# A minibinder against a bacterial peroxiredoxin

The binder covered an exposed strand edge on a bacterial thioredoxin-dependent peroxiredoxin, together with the following loop and helix and a loop near the target's N-terminus.

Target sequence: MARLSNGQRFPNLQVPAVGGGTLNLPDDLAGQFGVVLIYRGSWCPYCNAQLAAFQRANDTLTALGVRVAALSSDDEEASRQLVESRRLGFPVGHSADIATVAEATGAYVNDEPHHLQSTGFVLAPDGTVLTAVYSSGAIGRLVPDDVAGLVRYIQEHS

Starting minibinder, 63 residues: MKIRIYKLSDDEKKIEIEGENFIIIIYFKEDGKSGIVEFKSDKDEKDPFLFLHPFELIKKVLQ

Every structure and every effect on binding described here came from computation, not from experiment. All swaps were in the binder.

## The paired strand and its flanks

The first candidate combined Phe22Trp, Val37Glu, Phe39Val and Phe55Lys. Val37 and Phe39, in the binder's fourth strand, had paired with the target's strand and touched its Val133. Phe22 had met target Ile139, and Phe55 target Thr131 and Asp146. Relative to the start, the predicted interaction was far weaker. No reliable pose emerged, possibly because charges replaced nonpolar contacts.

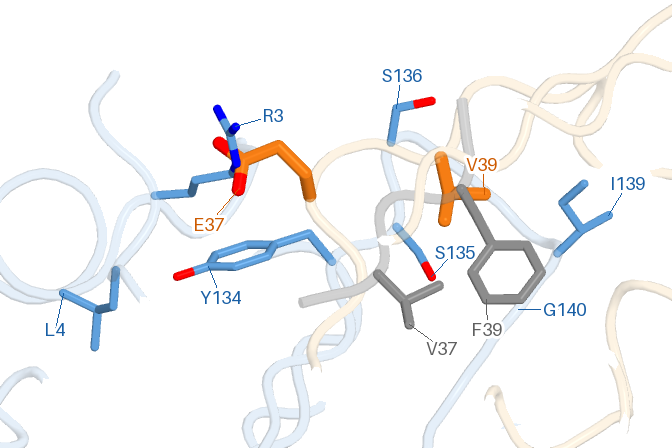
Phe39Val and Val37Glu laid onto the earlier pose near target Tyr134, Ser135 and Ile139, with old side chains gray, new ones orange and target residues blue. Throughout, dashed lines are the polar contacts of just the one model drawn; the text goes by what most predictions agree on, which may be fewer bonds.

Phe22Val shrank a side chain that lay against target Ile139. This candidate was predicted to perform about like the starting design, which was retained. Valine still reached Ile139, suggesting that the contact needed no ring.

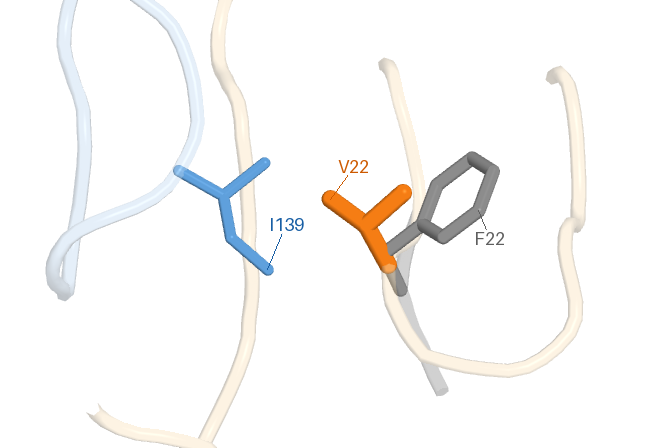
Phe22Val beside target Ile139.

Lys33Leu, Ile36Tyr, Lys40Thr and His53Arg came together. Lys33 had rested on target Tyr153, Ile154 and His157, and Ile36 on target Ser5, Asn6, Ala132 and Tyr134; the others made glancing contact. The swaps weakened modelled binding. The binder could not be placed with confidence, leaving the cause unclear.

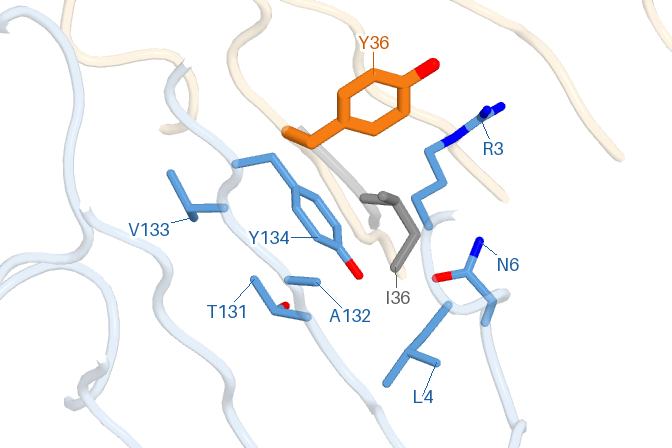
Ile36Tyr laid onto the earlier pose near target Asn6, Ala132 and Tyr134.

Glu12Asp, Phe22Leu, Phe39Met and Leu52Glu replaced both phenylalanines on target Ile139 and two residues with marginal contacts. Computed binding came out weaker than for the start. With no dependable pose, contacts offered no explanation.

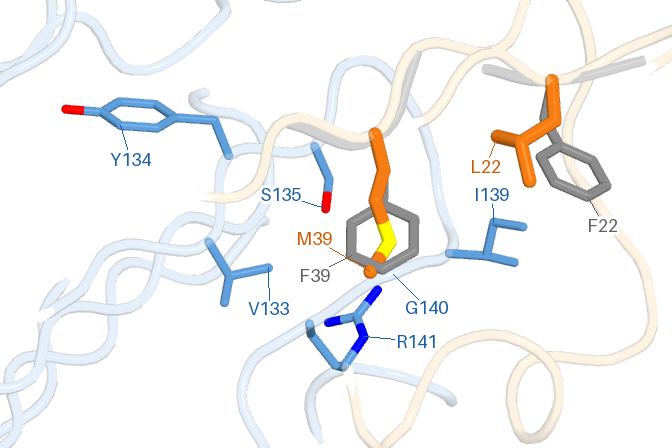
Phe39Met and Phe22Leu with target Val133, Ile139 and Gly140.

Gly35Ala added a methyl where the binder's backbone hydrogen-bonded to target Asn6, Leu130 and Ala132. For predicted binding it was highly beneficial, and this became the best design so far. Those bonds persisted, while binder Glu12 gained one to target Asn6 and binder Ser34 one to target Leu130. Alanine probably steadied the strand while adding little bulk.

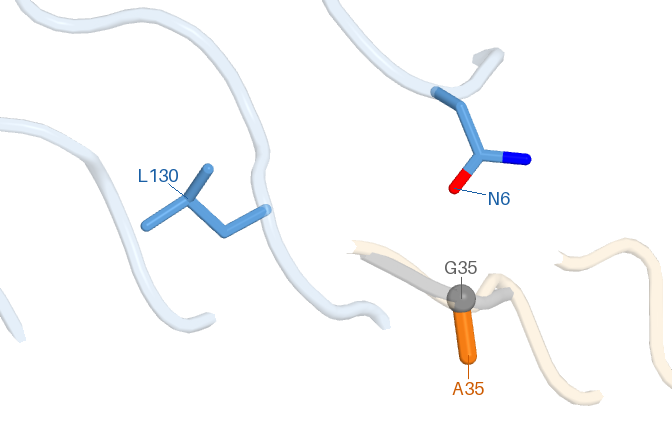
Gly35Ala near target Asn6 and Leu130.

Ile36Thr put a hydroxyl where isoleucine had touched target Ser5, Asn6, Ala132 and Tyr134. Relative to the Ala35 design, it made the modelled interaction much weaker. Threonine hydrogen-bonded to Asn6 but left Ser5, and binder Glu12 and Ser34 lost their bonds to Asn6. The site seemed to prefer fuller nonpolar packing.

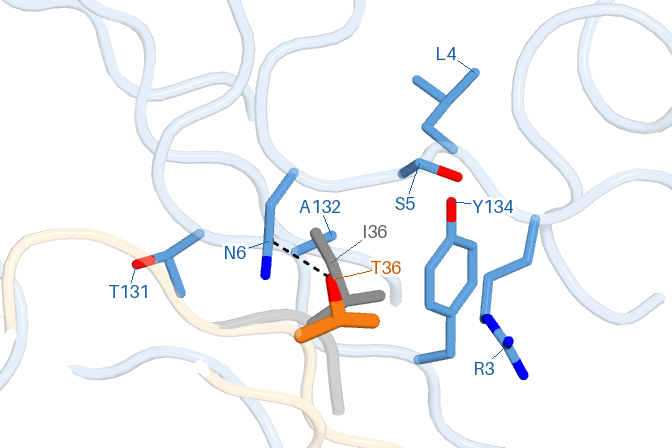
Ile36Thr among target Ser5, Asn6, Ala132 and Tyr134.

Tyr27Phe, Lys33Glu, Glu38Ala and Phe39Ile followed. Tyr27 and Glu38 had contacted target Arg3, Lys33 the target's helix, and Phe39 target Ile139 and Gly140. In the prediction, this candidate fell far short of the best design so far. Its placement was uncertain, and no single swap could be blamed.

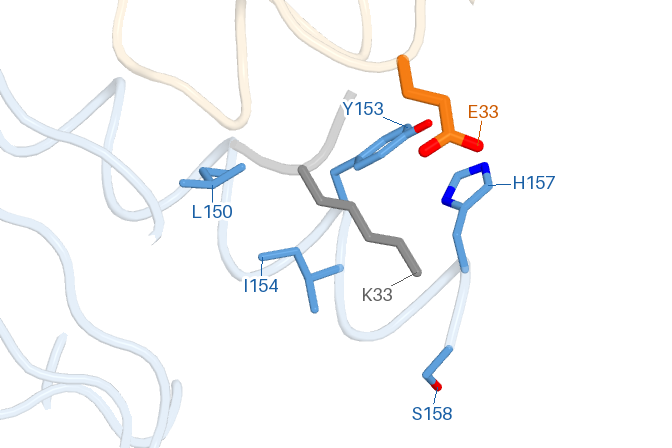
Lys33Glu laid onto the earlier pose near target Tyr153, Ile154 and His157.

Another candidate carried Phe28Asn, Ser34Leu, Ile36Ser and Asp47Tyr. Phe28 had grazed target Asn6, Ser34 had bonded to target Asn6 and Leu130, Ile36 had bridged the target's N-terminal loop and strand, and Asp47 had touched target Ile139. Together they greatly weakened predicted binding. Ser36 reached only target Ala132, and Leu34 lacked serine's hydrogen-bonding hydroxyl; either may have contributed.

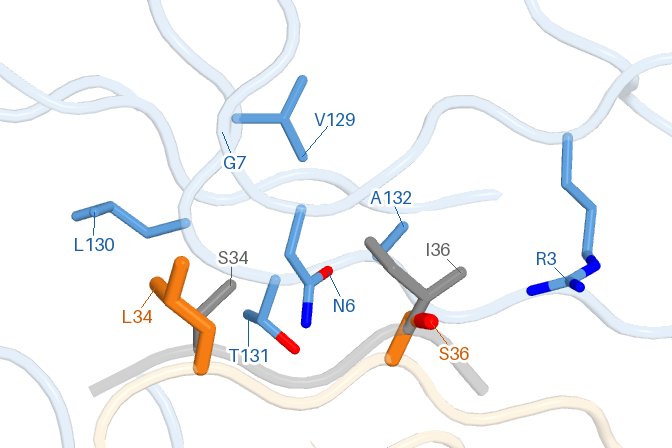
Ile36Ser and Ser34Leu near target Asn6, Leu130 and Ala132.

Gly32Ile, Ala35Met, Ile36Thr and Leu50Ile were combined. Gly32 had skimmed the target's helix, Ala35 and Ile36 had engaged target Asn6 and Ala132, and Leu50 had touched target Tyr46 and Ile139. Computed binding came out far weaker than for the Ala35 design. Met35 met target Thr131 but lost the Asn6 bond, though Ile36Thr alone might have accounted for the drop.

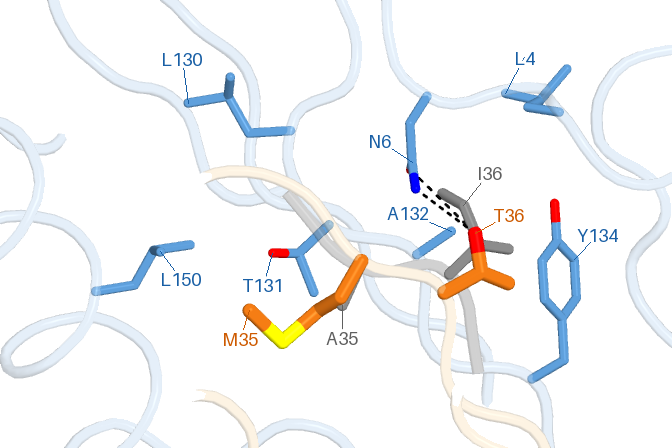
Ile36Thr and Ala35Met near target Asn6, Thr131 and Tyr134.

Tyr27Phe, Gly32Ser, Ala35Val and Phe39Asn altered a contact with target Arg3, a faint one with the target's helix, and two strand-pairing residues. The set was very harmful to predicted binding. The pose shifted, and Val35 paired with target Ala132 and Tyr134 instead of Leu130 and Ala132, suggesting that the strand had slipped out of register.

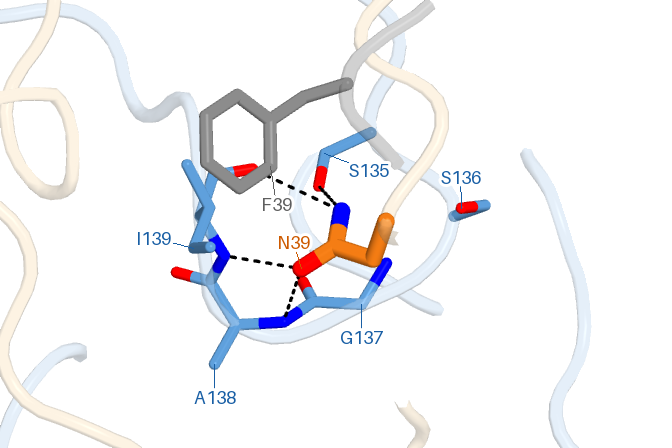
Phe39Asn near target Ser135, Ser136 and Ile139, with the old binder laid onto the new pose.

Val37Ile enlarged a residue that paired with target Ala132 and Tyr134 and touched target Val133. It made the computed interaction weaker than in the best design so far. The pairing survived but the Val133 contact did not, so the added bulk may have fitted poorly.

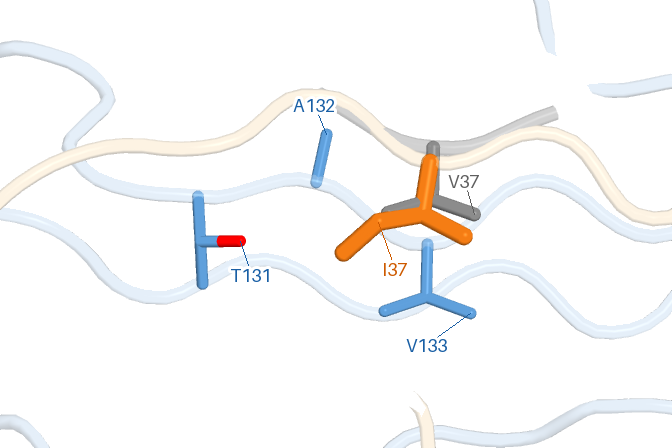
Val37Ile beside target Thr131, Ala132 and Val133.

## The binder loop along target Ile139 to Asp146

Leu50Ile was then tried alone. Leucine had lain against target Tyr46 and Ile139, its backbone bonded to target Gly140 and Arg141. The candidate was predicted to underperform the Ala35 design. Ile50 touched Ile139 and Gly140 but lost Tyr46 and the backbone bonds, perhaps because branching nearer the backbone distorted the loop.

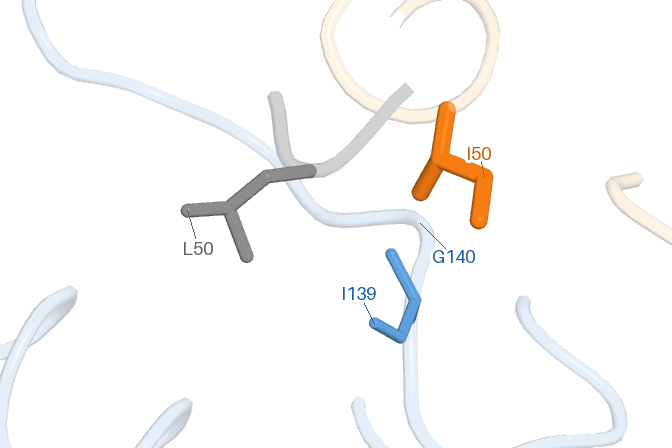
Leu50Ile near target Ile139 and Gly140, with the old binder laid onto the new pose.

Ser41Pro, Glu45Met, Asp47Gly and His53Arg came next. Ser41 had hydrogen-bonded to target Ser136 and His53 to target Asp146, while Asp47 touched target Ile139 and Glu45 grazed it. The swaps strengthened modelled binding, and all four joined Ala35 in the best design so far. Arg53 formed a salt bridge with Asp146 and touched target Val143, Pro41 met target Gly137, and Met45 settled on Ile139. Charge pairing and nonpolar contact both plausibly helped, but their shares were unknown.

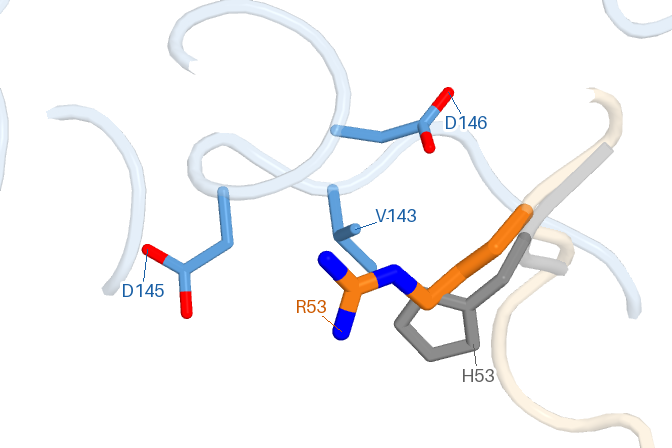
His53Arg near target Val143, Asp145 and Asp146.

Phe49Pro changed a residue whose backbone bonded to target Gly140. Predicted binding came out far weaker than for the updated design. Pro49 touched target Tyr46, but the bond vanished, likely because proline lacks an amide hydrogen and constrains the backbone.

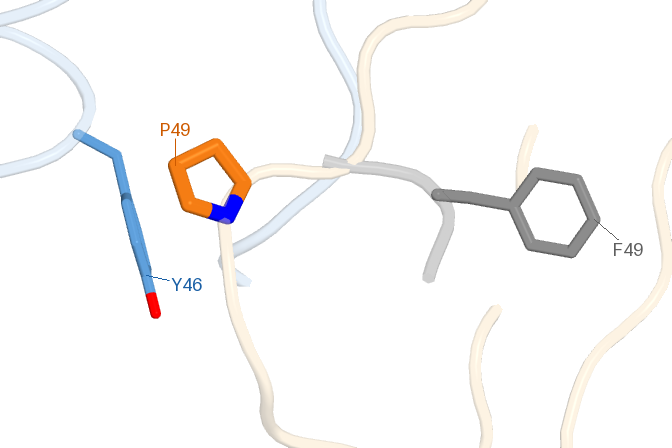
Phe49Pro beside target Tyr46, with the old binder laid onto the new pose.

Glu12Lys, Ala35Met, Met45Glu and Arg53Gly were tried together. Glu12 and Ala35 had bonded to target Asn6, Met45 had touched target Ile139, and Arg53 had paired with target Asp146. The combination was very harmful to computed binding. Met35 again reached target Thr131, but both Asn6 bonds and the salt bridge disappeared, which probably contributed.

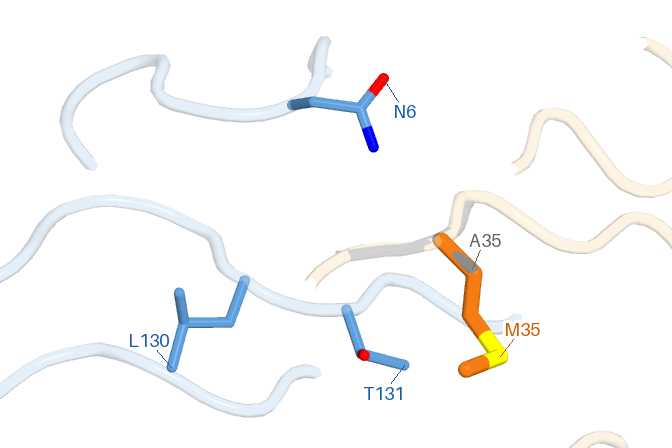
Ala35Met near target Asn6, Leu130 and Thr131.

Leu52Phe replaced a leucine that touched target Val133 and Gly140 and shared a backbone bond with target Arg141. Relative to the best design so far, the predicted interaction was weaker. Phe52 kept only Val133, suggesting that the ring nudged the loop out of place.

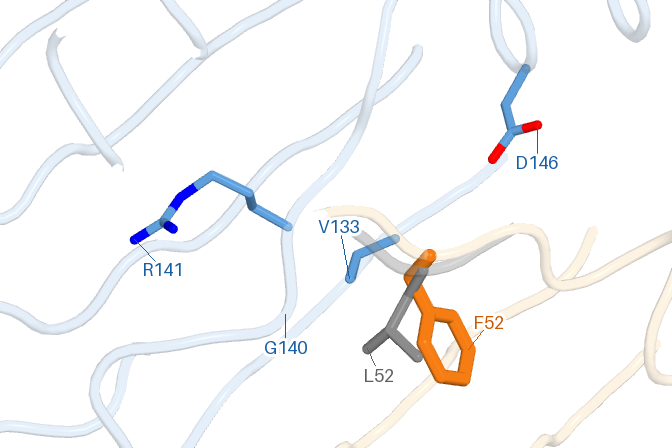
Leu52Phe among target Val133, Gly140, Arg141 and Asp146.

## Around target Asn6 and the strand's ends

Ala35Gly, Pro41Ser, Met45Glu and Gly47Asp restored the starting sequence except for Arg53. Ala35 had bonded to the target's strand and Asn6, Pro41 had met target Gly137, and Met45 and, faintly, Gly47 had touched target Ile139. In the model, this candidate greatly underperformed the best design so far. Gly35 stayed paired, but it and binder Glu12 and Tyr27 lost bonds to Asn6, consistent with alanine having steadied this region.

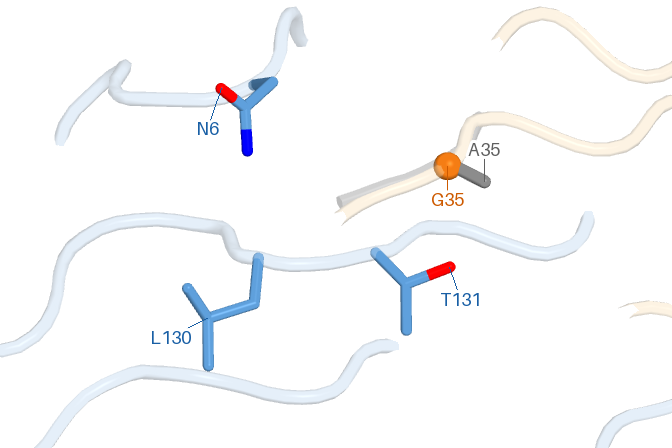
Ala35Gly near target Asn6, Leu130 and Thr131.

Phe28Leu altered a third-strand residue that only brushed target Asn6. It sharply weakened predicted binding relative to the best design so far. Leucine's contact was equally faint, so the interface did not explain the result; the ring may have supported the binder's own fold.

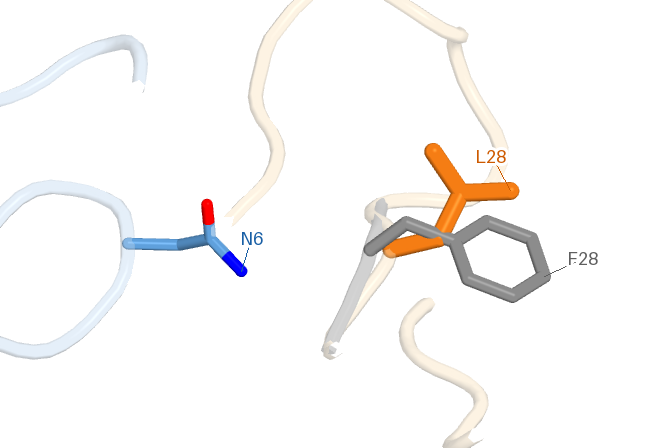
Phe28Leu near target Asn6.

## The whole interface

The best design overall carried Gly35Ala, Ser41Pro, Glu45Met, Asp47Gly and His53Arg. It was predicted to bind far better than the start, with a confidently modelled interface.

Final sequence: MKIRIYKLSDDEKKIEIEGENFIIIIYFKEDGKSAIVEFKPDKDMKGPFLFLRPFELIKKVLQ

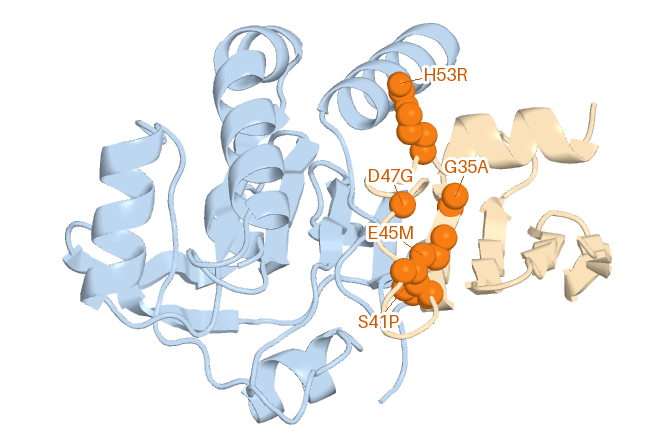
The final complex, with the target pale blue, the binder pale orange and side chains that differ from the start as orange spheres.

The predictions favored a binder strand paired through positions 35, 37 and 39 with target Leu130 to Ser136. Single swaps supported alanine over glycine at 35, nonpolar isoleucine over threonine at 36, and compact valine over isoleucine at 37. Hydrogen bonds around target Asn6 accompanied the better designs. Phe39 on target Ile139 and Lys33 on the target's helix were retained, though never tested alone.

In the binder's loop, the predictions favored leucines at 50 and 52 and intact backbone bonds to target Gly140 and Arg141. A positive Arg53 opposite target Asp146 was favored as part of a set with Pro41, Met45 and Gly47. Binder position 22 tolerated a smaller nonpolar side chain. The predictions argued against proline at 49, leucine at 28 and, on evidence from combined swaps only, bulky residues at 35 or charges at 37 and 55.